Our target was a DUF4440 domain-containing protein from Gammaproteobacteria, or possibly one domain of that protein.

Target sequence: MLTNENENKVLQAVKLASEQWKAAFNRGDSVGCAAQYEVDAVMNATPFGQFKGREAIQGFWQQLIADGFSDVDYVEPKITVINEQSAVLTSGWKMNNASGVITNELWVLQSDGSAKLREDDFAAQ

Starting minibinder, 72 residues: QSSLYFEMYIILEKLKLYRRLIEEVEEDESLSEEEKEKIISKLRFKYFIYLLKLKNVKREIRREEREERERQ

Predicted starting complex, target first:
């Protein structure tokens, strides 16, 4: 049974974790970006391709930062709680030199109460 | 305005460069297919970086042209 208390717990964990990812990117911290993902998360980053696991995902964010991308922000984010343990975030996104859409950020509660990404699908437009 | 067109020119030259480098690796008979894929994956990533930059600079150019028309 999904209760208001459980729904709010998931929602707040996702809000905190997504802000932590944004803050990490904006300070140039690819380790902090990767920390918001499950160890075996899958990221589909159009047009670049698929990145499986935290190490590959860290490498992607590290390279993007190194190539001069910065100042990420969400554009009209929407978080939809799916069940007691998960939510999906959809949004636009913008950076200094790029913009696009987030079609699927599947956030999952961890045993310590934090949220981490299991799936991350986004596209540059 | 002229700086955006110069930036676009530079980005287009980078895209041409990386496409040419990928072709050269594909044609290099001294490399195994595994070696080619490792090199090409790095070159392809750079190609996509400049593709993102191109999309952005085109959008900025269209925005400035629209704003200029609105000031007329």
């Amino acid at each position: 049974m999904l209760t208001n208390e459980n729904e709010n717990k998931v929602l707040q964990a996702v809000k905190l974790a997504s802000e932590q990812w944004k803050a990490a990117f904006n300070r140039g911290d690819s380790v902090g970006c990767a920390a918001q993902y499950e160890v075996d998360a899958v990221m589909n980053a159009t047009p670049f391709g698929q990145f499986k696991g935290r190490e590959a995902i860290q490498g992607f964010w590290q390279q993007l930062i190194a190539d001069g991308f910065s100042d990420v922000d969400y554009v009209e984010p929407k978080i939809t709680v799916i069940n007691e343990q998960s939510a999906v975030l959809t949004s636009g996104w913008k950076m200094n030199n790029a913009s696009g859409v987030i079609t699927n950020e599947l956030w999952v509660l961890q045993s310590d109460g934090s949220a981490k990404l299991r799936e991350d699908d986004f596209a540059a437009q | 305005q002229s700086s955006l067109y110069f930036e676009m020119y530079i980005i287009l030259e980078k895209l041409k460069l990386y496409r040419r480098l990928i072709e050269e690796v594909e044609e290099d008979e001294s490399l195994s297919e595994e070696e080619k894929e490792k090199i090409i994956s790095k070159l392809r990533f750079k190609y996509f970086i400049y593709l993102l930059k191109l999309k952005n600079v085109k959008r900025e150019i269209r925005r400035e042209e629209r704003e200029e028309r609105e000031r007329q």

The site on the target comprised helix residues F60, Q63, L64 and D67, strand residues F48, A98, S99 and A124, and loop residues P47, F69, N96, N97 and Q125. The binder faced it with its second helix. Every structure and binding effect here came from computation, not from measurement.

Each candidate was compared with the parent sequence, meaning the best design up to that point. Mutations always refer to the binder.

## Candidate 1: K46Y

We began with K46Y, at a second-helix lysine that formed a salt bridge with target D67. Predicted binding was much weaker. No reliable binding arrangement emerged, plausibly because tyrosine could not replace the charge pairing.

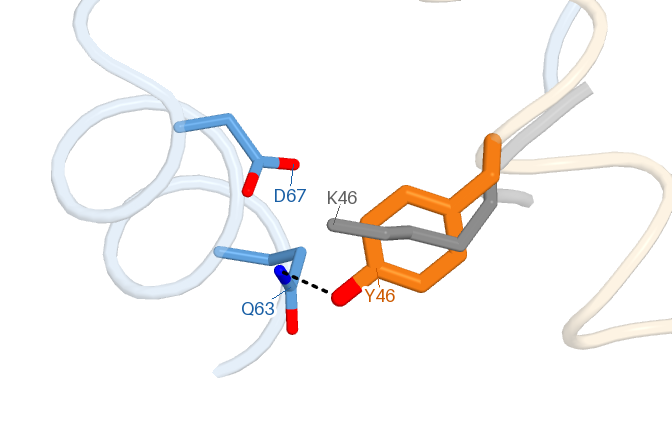
K46Y is shown near target Q63 and D67, with the old side chain gray, the new one orange and target residues blue. Throughout, dashed lines are the polar contacts of just the one model drawn; the discussion ignores those that don't recur across predictions.

## Candidate 2: R59I

Farther along the helix, R59I replaced an arginine that only grazed target A98 and S99. The mutation was predicted to be very damaging, and the binder could not be placed with confidence. Such light contact hardly explained this, though arginine's reach and polarity may have mattered.

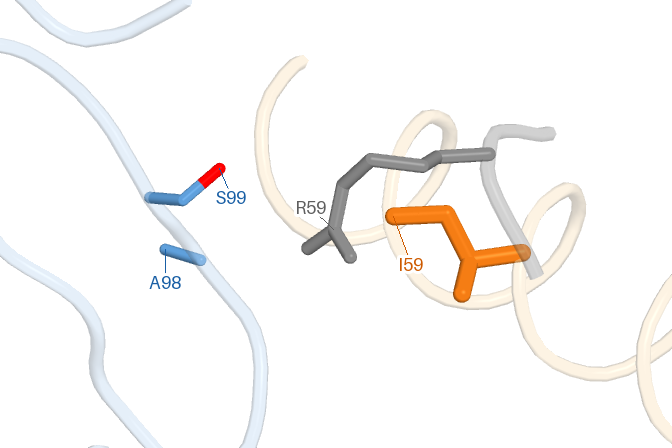
R59I is shown with target A98 and S99.

## Candidate 3: L51I

L51I changed a second-helix leucine that had no consistent contact with the target. Computed binding went up, and I51 entered the parent sequence. Isoleucine made no lasting contact either, so any benefit was presumably indirect.

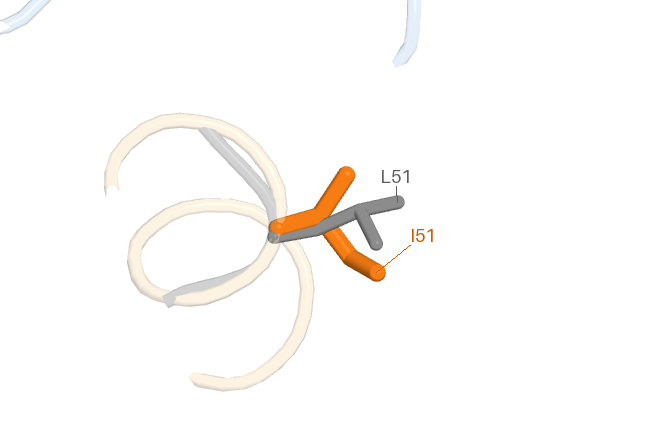
L51I is shown, with no target residue near enough to draw.

## Candidate 4: K53R

K53R exchanged one positive side chain for another where lysine lay against target F69. Predicted binding was essentially unchanged, so the parent stayed. Arginine hydrogen-bonded to the backbone of target D67, perhaps trading one contact for another of similar value.

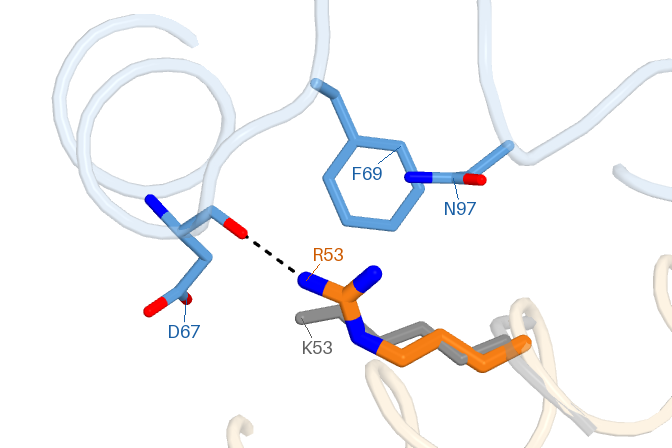
K53R is shown with target D67, F69 and N97.

## Candidate 5: K46M

K46M returned to the lysine paired with target D67. This was predicted to destabilize the complex severely. No trustworthy placement was found. Methionine is long and flexible like lysine but uncharged, which again pointed to the salt bridge.

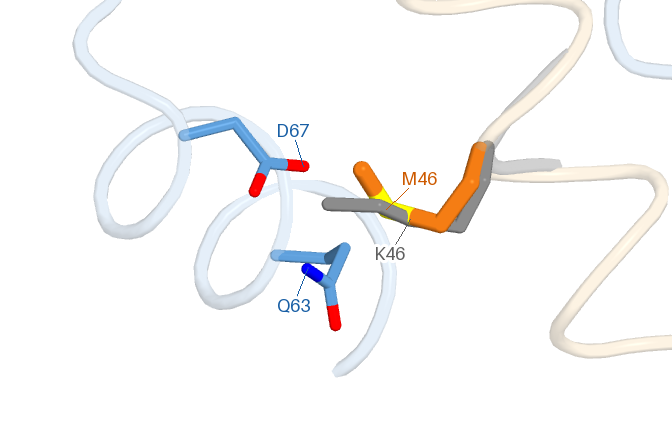
K46M is shown with target Q63 and D67.

## Candidate 6: F48M

Next came F48M, at the binder phenylalanine resting against target P47 and the target's own F48. Computed binding fell sharply. Methionine reached the same partners, but probably lacked the flat face that suits stacking against proline and phenylalanine rings.

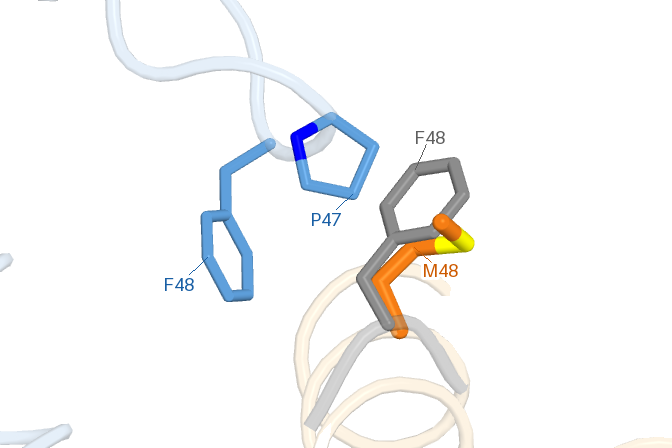
Binder F48M is shown with target P47 and F48.

## Candidate 7: F45I+F48M

In F45I+F48M, that mutation was joined by one at binder F45, which touched target F48, F60 and Q63. The pair was predicted to impair binding greatly.

M48 kept its neighbors, while I45 met target F51 instead. Binder I49 gained target L64, L52 lost target P47, and R59 lost a hydrogen bond to target S99 present in the parent. Since F48M alone had a large predicted cost, the share of F45I was unclear.

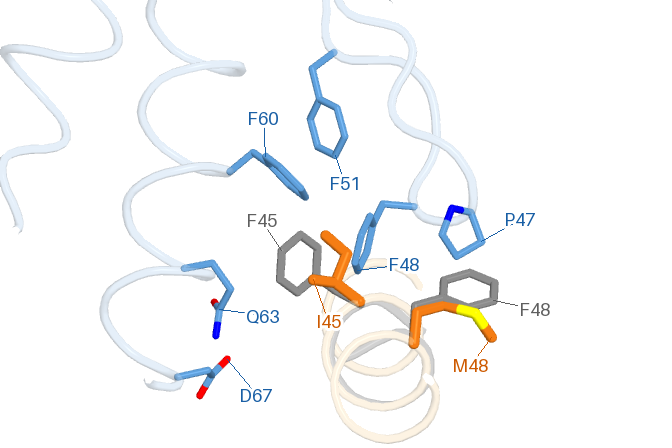
F45I+F48M is shown with target P47, F48, F51, F60, Q63 and D67.

## Candidate 8: K53R+N56H

K53R+N56H altered the lysine beside target F69 and, one helical turn away, an asparagine touching target N97. Predicted binding was stronger, and both mutations were carried forward.

R53 again hydrogen-bonded to the target D67 backbone, and H56 lay against target N97. Because K53R alone had made little difference, histidine probably supplied the gain, alone or in concert with arginine. Its ring may have covered the loop better.

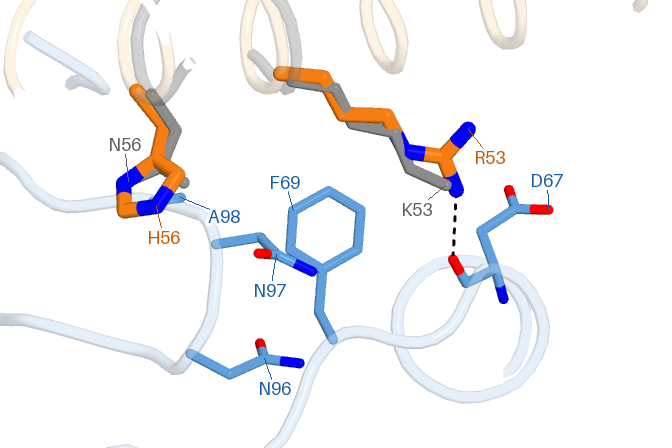
K53R+N56H is shown with target D67, F69, N96, N97 and A98.

## Candidate 9: F48W

F48W put a larger ring where the binder met target P47 and F48. Computed binding went down. Both contacts survived, so tryptophan may simply have matched their shape less well.

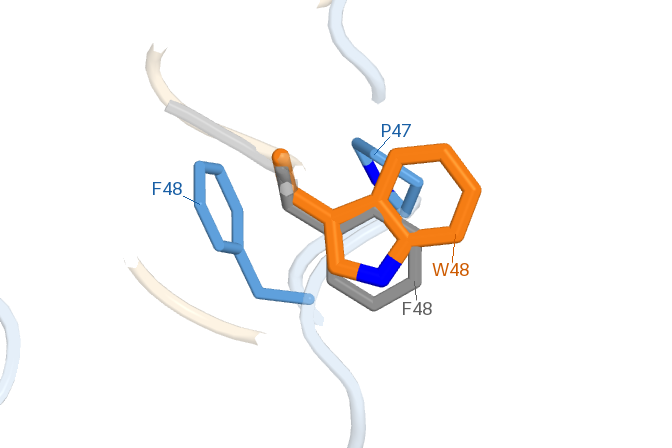
Binder F48W is shown with target P47 and F48.

## Candidate 10: L52N

L52N changed a mid-interface leucine nestled among target P47, F48, F69 and A124. A large loss of binding was predicted, with no dependable model of the complex. A polar amide was likely a poor partner for this hydrophobic patch, which offered little to repay the loss of its surrounding water.

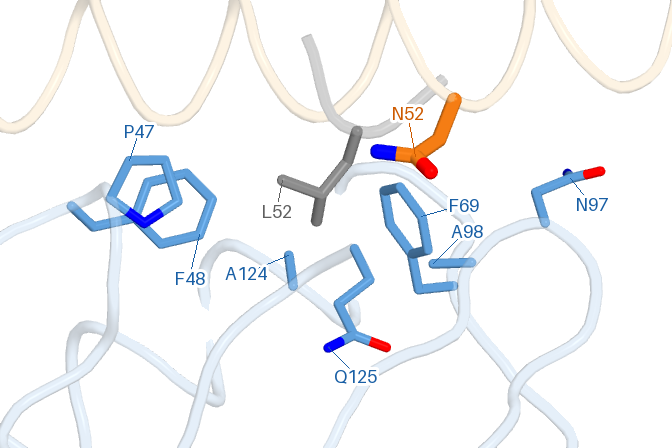
L52N is shown with target P47, F48, F69, N97, A98, A124 and Q125.

## Candidate 11: S2A

Over in the first helix, S2A replaced a serine with no regular target contact. The mutation was predicted to be tolerated, without a clear gain, and was not kept. Alanine also stayed off the interface.

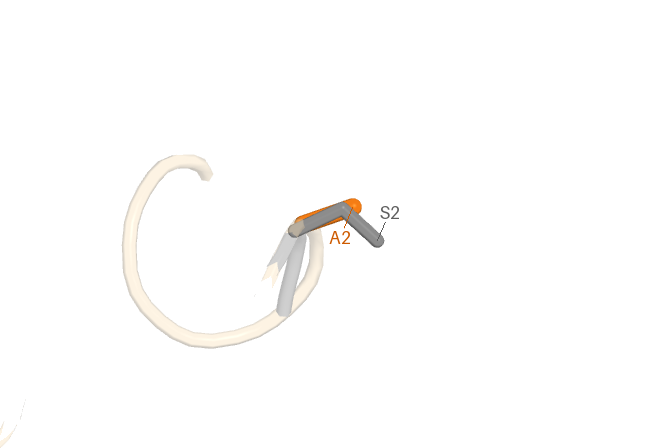
S2A is shown, with no target residue within drawing range.

## Candidate 12: I49A

I49A shortened a second-helix side chain that touched target F48, D67 and F69. It was predicted to improve binding and joined the parent sequence.

Alanine kept only target F69, but its neighbors gained contacts: binder F45 with target L64, K46 with target D67 beyond its salt bridge, and R53 with target F69. Less bulk apparently let the helix settle more snugly.

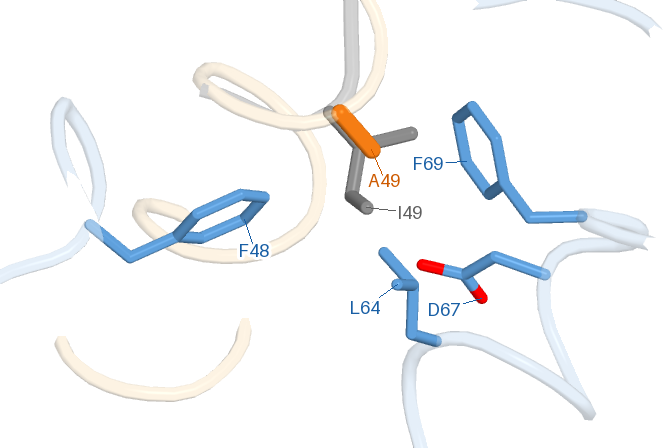
I49A is shown with target F48, L64, D67 and F69.

## Candidate 13: F48H

F48H offered a smaller, more polar ring in place of the phenylalanine against target P47 and F48. Predicted binding was weaker. Histidine touched both, yet presumably suited these nonpolar partners less well. With methionine and tryptophan, this suggested that shape and hydrophobicity both counted.

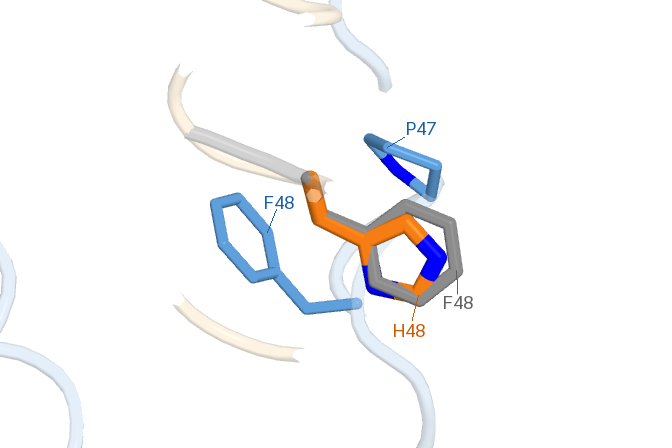
Binder F48H is shown with target P47 and F48.

## Candidate 14: H56Y

H56Y replaced the histidine that by now contacted target N97 and A98. Computed binding held about steady, and H56 remained. Tyrosine met the same residues, suggesting that either flat ring could serve.

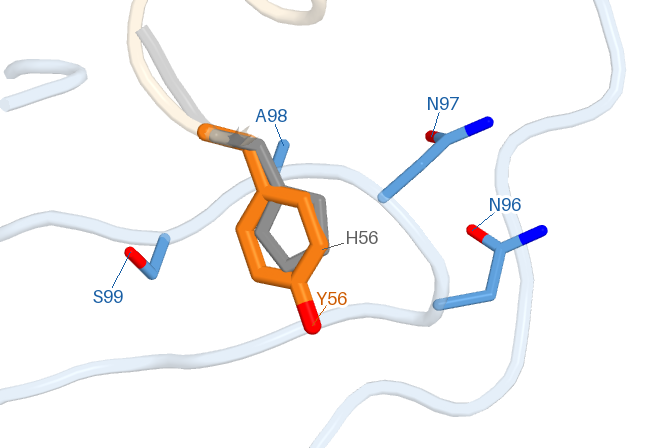
H56Y is shown with target N96, N97, A98 and S99.

## Candidate 15: A49Y

A49Y placed an aromatic ring where alanine touched target F69. This was predicted to be highly damaging. The binder found no convincing position, probably through crowding, in keeping with the preference for alanine over isoleucine.

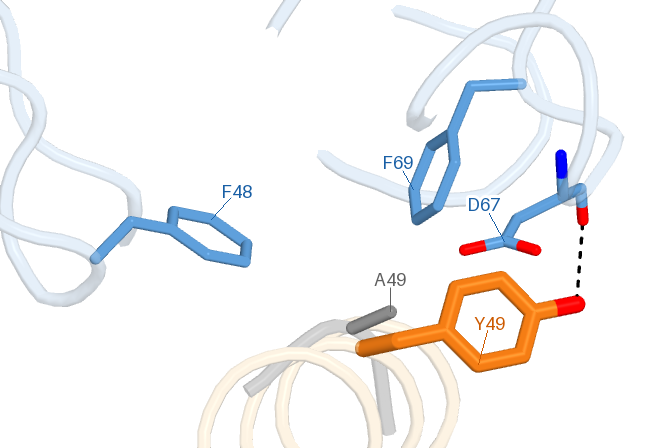
A49Y is shown with target F48, D67 and F69.

## Candidate 16: F45V

F45V changed the phenylalanine lying against target F48, F60, Q63 and L64. Computed binding dropped steeply.

Valine lost target L64 and picked up target F51, while binder A49 gained target D67. Farther along, binder L52 lost target P47, and K55 lost target A124 and Q125. The smaller side chain seemed to shift the whole helix, echoing the move toward target F51 seen with isoleucine.

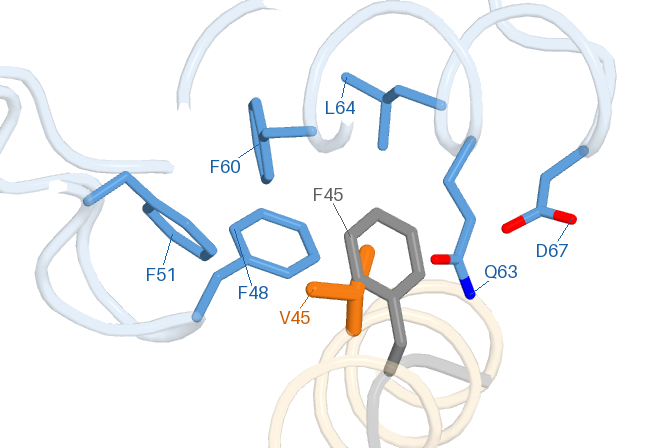
F45V is shown with target F48, F51, F60, Q63, L64 and D67.

## Candidate 17: K55D

K55D reversed the charge of a second-helix lysine lying along target A124 and Q125. Predicted binding was far weaker. Aspartate retained only Q125. It probably lacked the reach to cover A124, and it also tends to form helices less readily than lysine.

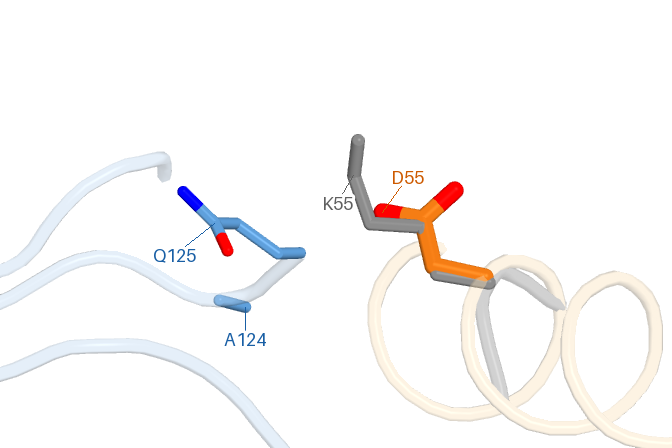
K55D is shown with target A124 and Q125.

## What the target asked of a binder

The best design overall was candidate 12, carrying I49A+L51I+K53R+N56H. Its interface was modelled confidently, and its predicted binding was much stronger than that of the starting design.

Final sequence: QSSLYFEMYIILEKLKLYRRLIEEVEEDESLSEEEKEKIISKLRFKYFAYILRLKHVKREIRREEREERERQ

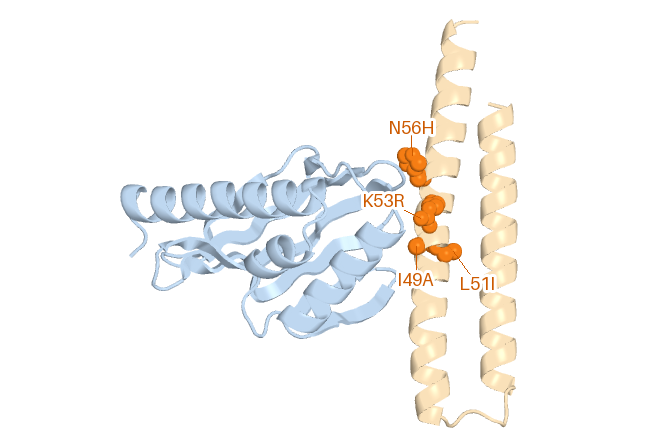
The final complex is shown with the target pale blue, the binder pale orange and side chains that differ from the start as orange spheres.

The predictions favored a hydrophobic center on the binder's second helix: phenylalanine at 45 against target F48, F60, Q63 and L64, phenylalanine at 48 against target P47 and F48, and leucine at 52 among target P47, F48, F69, A98 and A124. Within that center, they preferred a small alanine at 49, facing target F69.

Around it, they favored long, positive side chains: binder K46 paired with target D67, K55 along target A124 and Q125, and R59 hydrogen-bonded to target S99. Arginine or lysine served at 53, and histidine or tyrosine at 56, beside target N97 and A98. Isoleucine was preferred at 51, for reasons the contacts did not reveal.

Finally, the predictions argued against removing the charge at binder position 46, shrinking 45, substituting phenylalanine at 48, adding bulk at 49, making 52 polar, or placing aspartate at 55 or isoleucine at 59.